Researcher: Which part of the target does the binder cover? The target is an IrrE N-terminal-like domain-containing protein from Companilactobacillus, and the binder is a 73-residue minibinder. Residues are numbered along each chain as shown.

Target sequence: MSDVTTYLLNYALDNHIGFELLNGIDSDWPSLAIPERNMMFINTNWYKQEELPMVVAHEIGHMLNGDSCYMYDKSGVGKINAESAANKVAIDLLLQYCKDYDIHFNSYIMFLQQFCIPLRYEYIAKRKMVVM

Starting binder: PTLEEKLDAGKVRAKKVVKKAAAKQGDTKSVPRVLVASEDKRRNVIRLVLLQSKRLFYVEIDPKGNADVIQLN

The predicted pose of the binder on its target:
């Protein structure tokens, strides 16, 4: 397990966020969060292992925001907003990891690429890294 | 009861509930398998994840034995 993934799971433990790591399921089954049950489920058999830190941070984001996957079934504006808000929290967590481990990037784009964060978040990442 | 006894009882209960849920969907031949089981002391429940065929189930068992089942996929 990578250092950043371990950091994120320790963050979850420290903040009383329940999780289960599932390694016996199909490699393409998405991870998910059920905040009303205080549980997130992380597929550690995920087919793109380089994405796993962002996957964990994203689900922690849903847990902290209280975004129930059952509140916006059928997709829509509510789901888009919840996913965006979860990714914003994920970026905060990954930036805090970098700060705590004295990890620096030459640009916010390199930070996004390192953690497999969609490039559409570049403006948010730029703002957060400037204030750091 | 010990944590082990709670988890063992929870596994038995959860397998019954999941098998019944799968039977409603026409799956009477598969045997559910427990992937994880643990205690959530804050919510006072036993939490389990079970796999039956290609269906993933999350189950919570309270101290009275009431089961709450969610299909995750």
């Amino acid at each position: 397990m990578s250092d950043v993934t371990t950091y994120l799971l320790n963050y979850a433990l420290d903040n009383h966020i329940g999780f289960e790591l599932l390694n016996g399921i199909d490699s393409d089954w998405p991870s998910l969060a059920i905040p009303e049950r205080n549980m997130m489920f992380i597929n550690t058999n995920w087919y793109k292992q380089e994405e796993l830190p962002m996957v964990v941070a994203h689900e922690i984001g849903h847990m902290l925001n209280g975004d129930s996957c059952y509140m916006y079934d059928k997709s829509g504006v509510g789901k888009i907003n919840a996913e965006s808000a979860a990714n914003k929290v994920a970026i905060d967590l990954l930036l805090q990891y970098c700060k705590d481990y004295d990890i620096h990037f030459n640009s916010y784009i390199m930070f996004l690429q390192q953690f497999c964060i969609p490039l559409r978040y570049e403006y948010i990442a730029k703002r957060k890294m400037v204030v750091m | 009861p010990t944590l082990e006894e709670k988890l063992d009882a929870g596994k038995v209960r959860a397998k019954k509930v999941v098998k019944k849920a799968a039977a409603k969907q026409g799956d009477t031949k598969s045997v559910p398998r427990v992937l994880v089981a643990s205690e959530d002391k804050r919510r006072n429940v036993i939490r389990l994840v079970l796999l039956q065929s290609k269906r993933l189930f999350y189950v919570e068992i309270d101290p009275k034995g009431n089961a709450d089942v969610i299909q995750l996929n």

Modeller: It covers a mostly greasy strand surface with charged spots. The target's Leu22, Leu32, Ile34, Met39 and Phe41 supply the grease on strands, with Trp29 and Tyr70 on loops nearby. The charges are the target's Glu20 on a strand, Asp26 on a loop and Arg37 on a helix. The binder meets this mainly with its strands. Its Val36, Val49, Leu56 and Tyr58 pack on the surface, its Arg47 pairs with the target's Glu20, and its Glu60 and Asp68 both pair with the target's Arg37. Every structure here, and every verdict on binding, is a computed prediction, not a laboratory measurement.

Researcher: Round one makes two substitutions in the binder, S38Y on strand 1 and I70L on strand 4. How do they fare together?

Modeller: They score far below the template, which stays as it is. In the template, the binder's Ser38 hydrogen-bonds to the target's Glu20, and its Ile70 packs on the target's Arg37 and Tyr70. With both changes, the model finds no placement it can trust, so there are no new contacts to read. Tyrosine is much bulkier than serine, which may be part of the trouble, but the pair can't be separated here.

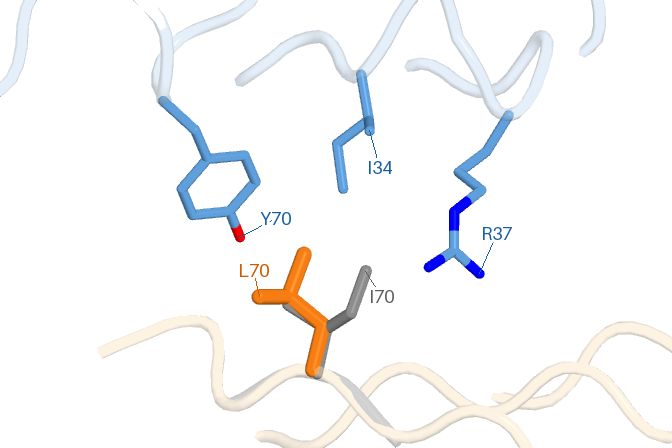
Close-up of I70L, with the old side chain gray, the new one orange, and the target's Ile34, Arg37 and Tyr70 blue. Dashes in these pictures mark polar contacts in a single prediction; the text goes by what most predictions agree on, which may be fewer bonds.

Researcher: Round two combines S38F on strand 1, L51E on strand 2 and L56M on strand 3. What happens?

Modeller: The trio is predicted to be badly damaging, and the template stands. The binder's Leu51 and Leu56 both pack on the target's Trp29, and Leu56 also reaches the target's Ile25. The variant has no dependable pose. One likely factor is L51E, which puts a negative charge where a greasy side chain met an aromatic one, though the blame can't be assigned within the trio.

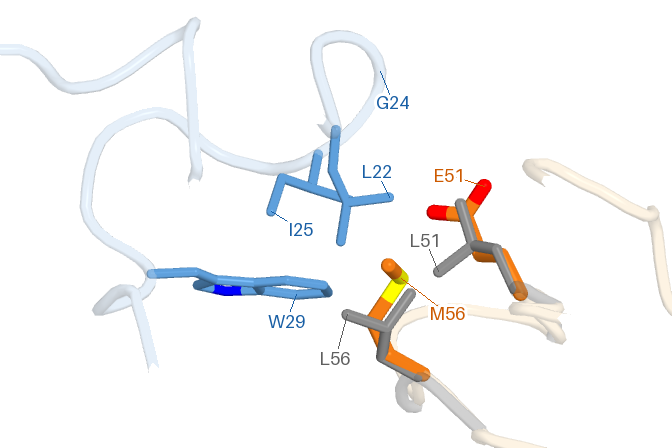
Close-up of L56M and L51E, with the target's Leu22, Gly24, Ile25 and Trp29.

Researcher: Round three stays on strand 1 with V36N and D40Q. Does the template change?

Modeller: No, the pair underperforms in silico by a wide margin. The binder's Val36 packs on the target's Glu20 and Leu22, while its Asp40 has no lasting contact. Again the complex can't be placed with confidence. Asparagine is polar and suits a leucine neighbor less well than valine does, which may contribute, but D40Q changes at the same time.

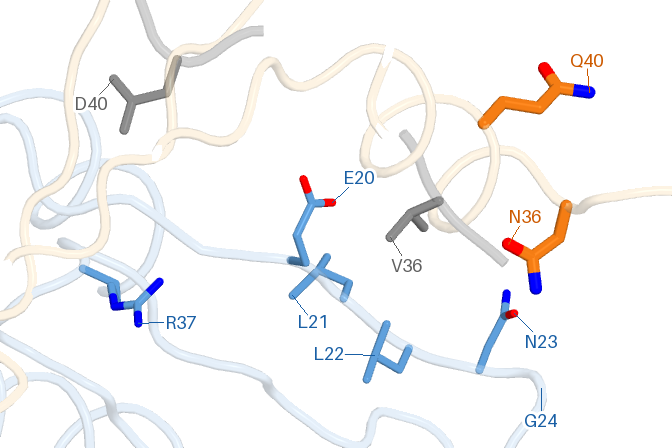
Close-up of V36N and D40Q, with the target's Glu20, Leu21, Leu22, Asn23, Gly24 and Arg37.

Researcher: Round four has L56F and Y58E on strand 3, plus I70L on strand 4. Where does that land?

Modeller: Below the template, though not by the widest of margins, so nothing is carried forward. The binder now sits differently on the target. Its Phe56 packs on the target's Pro30, Ser31, Leu32 and Phe41 instead of Ile25 and Trp29. Its Glu58 gains a salt bridge with the target's Arg37 and a hydrogen bond to Tyr70, but gives up the packing that Tyr58 had on Met39 and Phe41. A charged side chain is probably a poor replacement for an aromatic one beside those greasy residues. Leu70 still packs on the target's Tyr70.

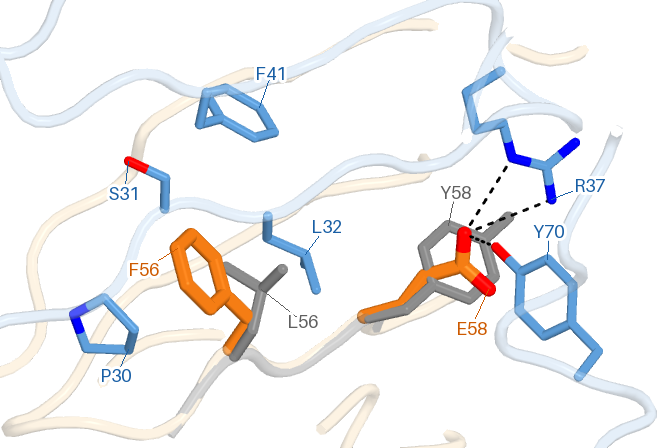
Close-up of L56F and Y58E, with the old binder laid onto the new pose and the target's Pro30, Ser31, Leu32, Arg37, Phe41 and Tyr70.

Researcher: Round five brings I70L again, now with V36S on strand 1 and V49T on strand 2. Is this set any different?

Modeller: It outperforms the template in silico, so all three substitutions are carried forward. The binder's Ser36 replaces valine's packing with a hydrogen bond to the target's Glu20. Thr49 only brushes the target's Glu20, Leu22 and Phe41, and Leu70 keeps its hold on Tyr70. There are costs: the binder's Ser38 and Arg47 let go of Glu20, and Leu51 leaves Trp29, although Asn73 now packs there. A small polar side chain plausibly suits the charged Glu20, but the credit belongs to the set.

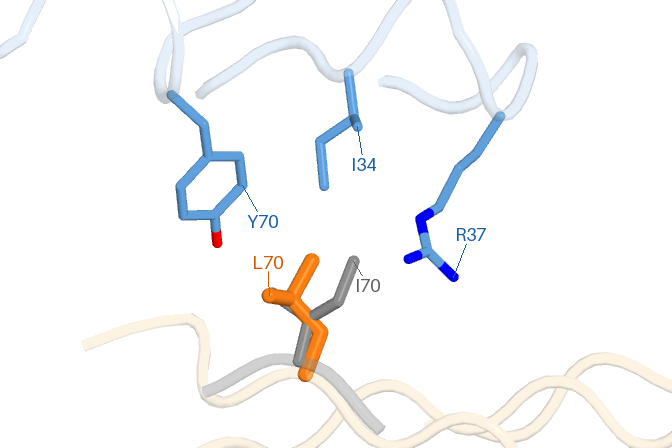
Close-up of I70L, with the target's Ile34, Arg37 and Tyr70.

Researcher: Round six, on that new template, makes S38Y and D40N, both on strand 1. What do they do?

Modeller: Predicted binding is sharply reduced, and the template is kept. Beforehand, the binder's Ser38 has no steady partner and its Asp40 just grazes the target's Arg37. Afterwards, no trustworthy pose remains. D40N removes a negative charge near a positive arginine, which is unlikely to help, but the contacts alone don't account for so large a drop.

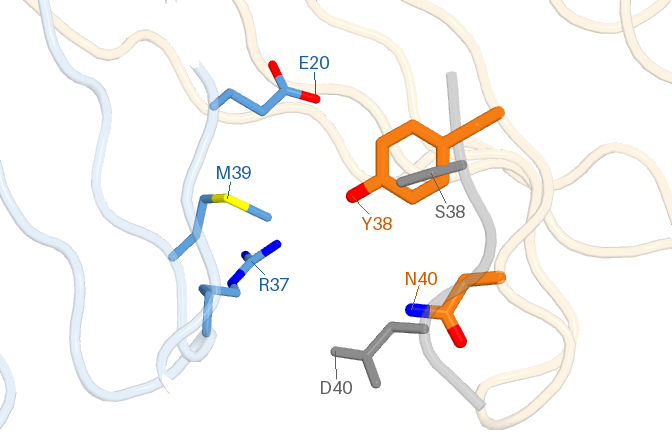
Close-up of S38Y and D40N, with the target's Glu20, Arg37 and Met39.

Researcher: Round seven pairs L35V on strand 1 with L70Y on strand 4. Is the larger aromatic side chain tolerated?

Modeller: Not in this pairing, which scores far below the template, so neither substitution stays. The binder's Leu70 packs on the target's Tyr70, whereas Tyr70 in the binder merely grazes the target's Arg37. Val35 keeps a faint touch on the target's Leu22 and loses the one on Ile25. The binder's Glu60 also stops packing on Arg37. New contacts from the binder's Ser38 to Glu20 and from its Tyr58 to Met39 don't make up for this. Shortening Leu35 leaves less greasy surface to offer, a modest loss that may add to the others.

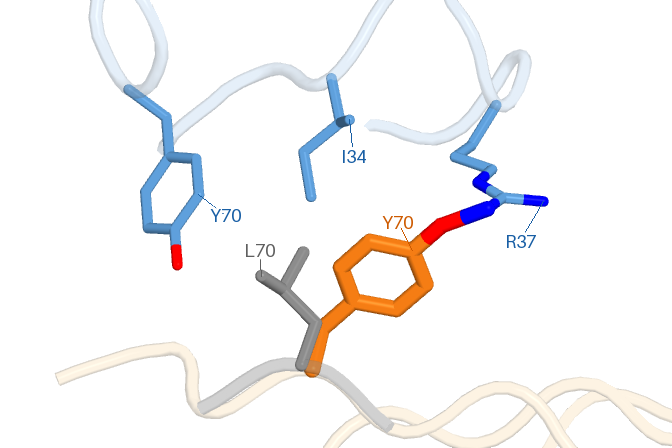
Close-up of L70Y, with the target's Ile34, Arg37 and Tyr70.

Researcher: Round eight makes S36G on strand 1, L70A on strand 4 and L72P on the loop after it. How does the trio score?

Modeller: Far below the template, which is unchanged. The binder's Ser36 hydrogen-bonds to the target's Glu20, Leu70 packs on Tyr70, and Leu72 packs on Trp29 and Phe41. The variant yields no reliable pose. Glycine and alanine are too small to replace what serine and leucine offer, a probable cause, though the three changes can't be told apart.

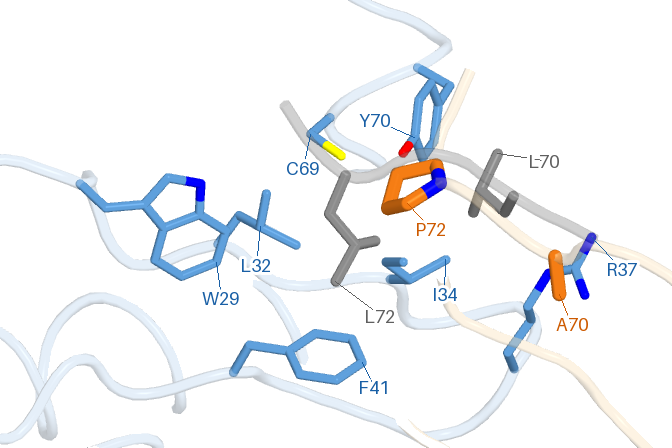
Close-up of L72P and L70A, with the variant laid onto the earlier design's pose and the target's Trp29, Leu32, Ile34, Arg37, Phe41, Cys69 and Tyr70.

Researcher: Round nine repeats S38Y and D40N and adds Y58F on strand 3. Does the addition matter?

Modeller: It seems to. Predicted binding is about level with the template, which is kept, whereas the same pair without Y58F fell far short. The binder's Phe58 packs on the target's Arg37 and Phe41 just as Tyr58 did. Tyr38 lightly touches Met39, Thr49 gains a hydrogen bond to Glu20, and Glu60 loses its packing on Arg37. Phenylalanine lacks tyrosine's polar hydroxyl, which may suit this greasy patch better.

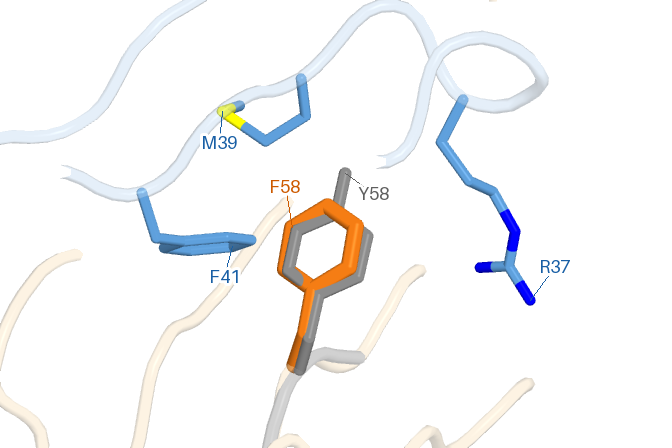
Close-up of Y58F, with the target's Arg37, Met39 and Phe41.

Researcher: Round ten is S38Y and Y58F, with Asp40 left alone. What does that show?

Modeller: The modelled interaction gets stronger, and both substitutions join the template. Since the previous set differs only by D40N, the comparison counts against that change: aspartate is favored at position 40. Its negative charge near the target's Arg37 is a possible reason. The binder's Tyr38 touches the target's Glu20 and Met39 lightly, Phe58 holds Arg37 and Phe41, and the side chain of Arg43 gains a hydrogen bond to the backbone of Arg37. Arg47's packing on Met39 and Glu60's packing on Arg37 are lost.

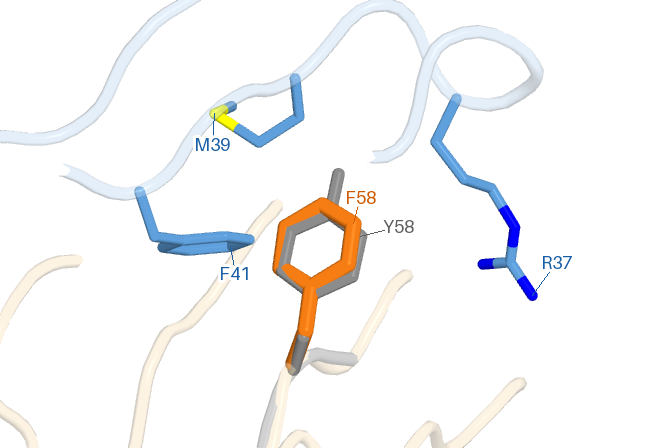
Close-up of Y58F in the pair with S38Y, with the target's Arg37, Met39 and Phe41.

Researcher: Round eleven changes R43Y, on a loop, and E60T, on strand 3. What is the verdict?

Modeller: Strongly damaging, by prediction, so the template holds. The binder's Arg43 gives up its packing on the target's Arg37 and its hydrogen bond to that residue's backbone, and Tyr43 finds no steady partner. Thr60 only grazes Arg37, where Glu60 formed a salt bridge. Uncharged threonine can't make that pairing, a likely part of the loss. The binder's Arg47 also drops its hydrogen bond and sits near Arg37 as a like charge.

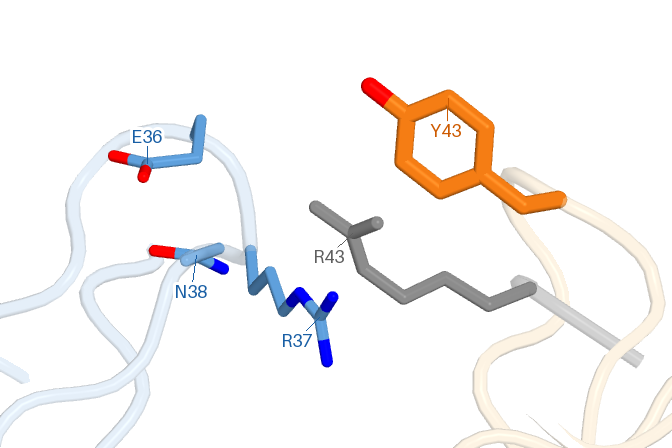
Close-up of R43Y, with the target's Glu36, Arg37 and Asn38.

Researcher: Round twelve takes R43G on the loop and R47F on strand 2. Can the binder spare both arginines?

Modeller: The predictions say no: the pair scores below the template, which remains. Neither Gly43 nor Phe47 makes a steady contact, so both arginines' hydrogen bonds to the backbone of the target's Arg37 are gone. The pose shifts, and the binder's Glu60 loses its salt bridge with Arg37. The binder's Tyr38 does pack on Glu20 and Met39, and Leu35 on Ile25. Neither new side chain can replace arginine's polar reach, which fits the result.

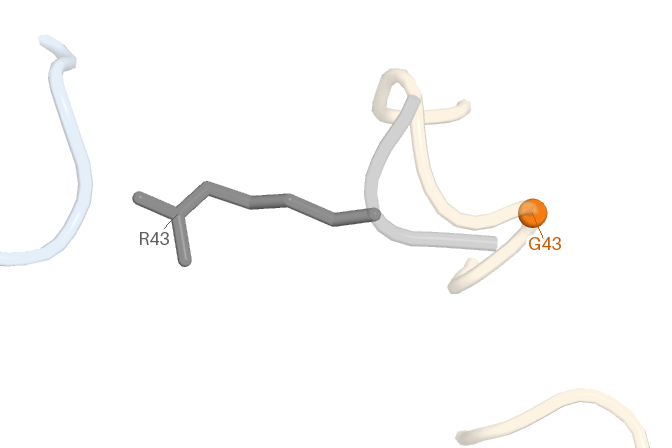
Close-up of R43G, with the old binder laid onto the new pose and no target residue near enough to be drawn.

Researcher: Round thirteen tries R47Q on strand 2 and D68S on strand 4. Are these gentler swaps tolerated?

Modeller: No, predicted binding is far weaker, and the template stays. The binder's Gln47 keeps the hydrogen bond to the backbone of the target's Arg37. Ser68, however, offers Arg37 a hydrogen bond in place of Asp68's salt bridge. Losing that negative charge beside an arginine is the plainer suspect, though not an isolated one. Arg43 also loses its hydrogen bond, while new contacts to Glu20, Phe41 and Ile34 don't rescue the score.

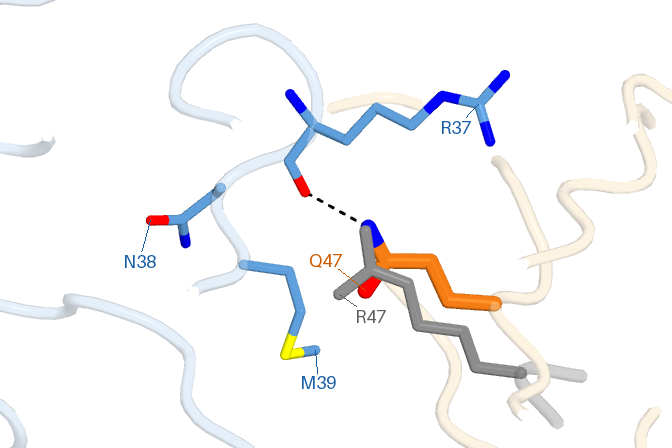
Close-up of R47Q, with the target's Arg37, Asn38 and Met39.

Researcher: Round fourteen has K20E on helix 1 and L56V on strand 3. Does either reach the target?

Modeller: Only position 56 does, and the pair is predicted to be advantageous, so both enter the template. The binder's Val56 still packs on the target's Trp29 but drops Ile25. Position 20 has no steady target contact before or after. The contacts don't explain the gain, and the two substitutions can't be ranked.

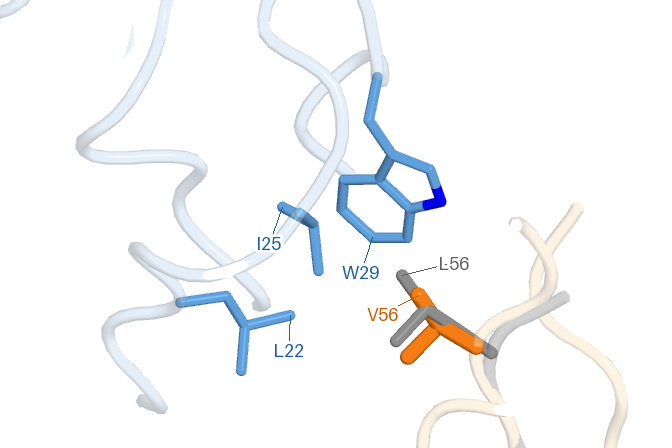
Close-up of L56V, with the target's Leu22, Ile25 and Trp29.

Researcher: Round fifteen puts in two glycines, R43G on the loop and I46G on strand 2. What follows?

Modeller: A large predicted loss, so the template is untouched. The binder's Arg43 packs on the target's Arg37, and Gly43, with no side chain, can't. Ile46 has no steady contact to lose. Lys54 also leaves the target's Asp26, while Arg47 and Phe58 pick up Met39. The missing side chain at 43 probably matters, but I46G may share the blame.

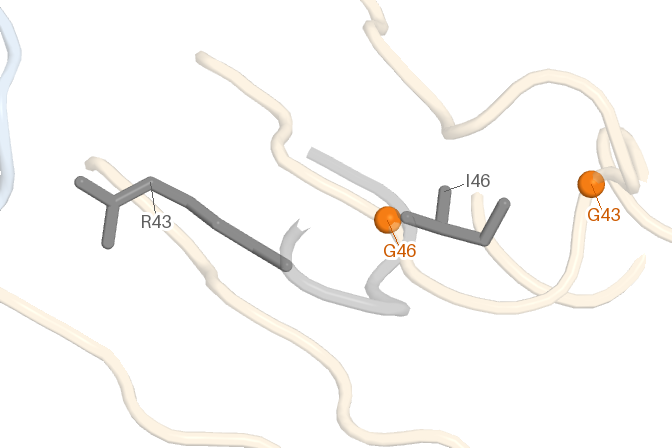
Close-up of R43G and I46G, with the old binder laid onto the new pose and no target residue near enough to be drawn.

Researcher: Round sixteen sets D8A on helix 1 beside T49V on strand 2, which restores the original valine. Does more grease help?

Modeller: It doesn't appear to: the pair underperforms the template, which stands. The binder's Val49 packs on the target's Glu20, Leu22 and Phe41, where Thr49 only brushes them. Position 8 touches nothing steadily in either version. More packing with a lower score is something the contacts leave unexplained.

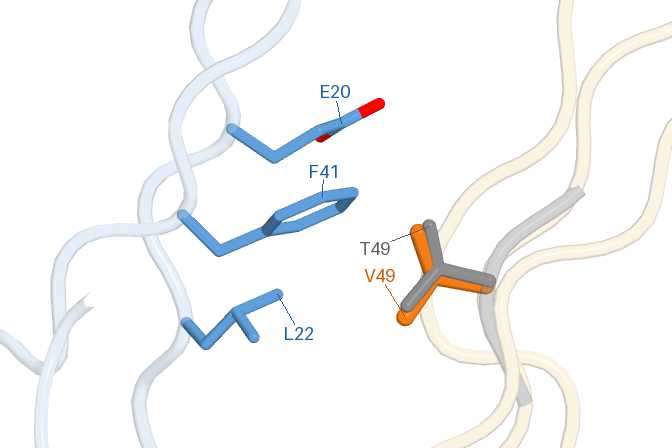
Close-up of T49V, with the target's Glu20, Leu22 and Phe41.

Researcher: Which design is the overall best, then?

Modeller: The template from round fourteen. It carries V36S, V49T, I70L, S38Y, Y58F, K20E and L56V, and is predicted to bind far better than the starting design.

Final binder: PTLEEKLDAGKVRAKKVVKEAAAKQGDTKSVPRVLSAYEDKRRNVIRLTLLQSKRVFFVEIDPKGNADVLQLN

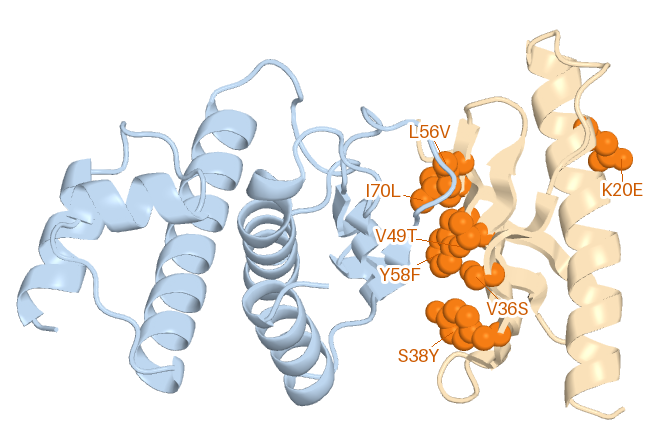
The whole final complex, target pale blue and binder pale orange, with the side chains that differ from the start as orange spheres.

Researcher: What does this target want from a binder?

Modeller: The predictions favor negative charge facing the target's Arg37. The binder's Glu60 and Asp68 both pair with it, and the sets that neutralize either one score far lower. Asp40 is also worth keeping. Arginines at 43 and 47 can still work beside Arg37 by bonding to its backbone or packing on it, and every set that replaces them loses ground.

The greasy surface favors phenylalanine at 58, against the target's Arg37 and Phe41, and leucine at 70, against Tyr70. Leucine at 72 packs on Trp29 and Phe41, and the one set that changes it fails. At 56, valine on Trp29 sits in the best design, while sets with phenylalanine or methionine score lower.

Near the target's Glu20, serine at 36 is favored as part of a winning set, and sets with asparagine or glycine there do badly. Threonine at 49 appears in the best design despite its light contact. Tyrosine at 38 depends on its company: it fails in sets that keep Tyr58 and succeeds with Phe58.

What to avoid is charge in the greasy patches, glycine in place of a side chain that makes contact, and loss of the acids around Arg37. Most substitutions were tested in company, so these are leanings, not proofs.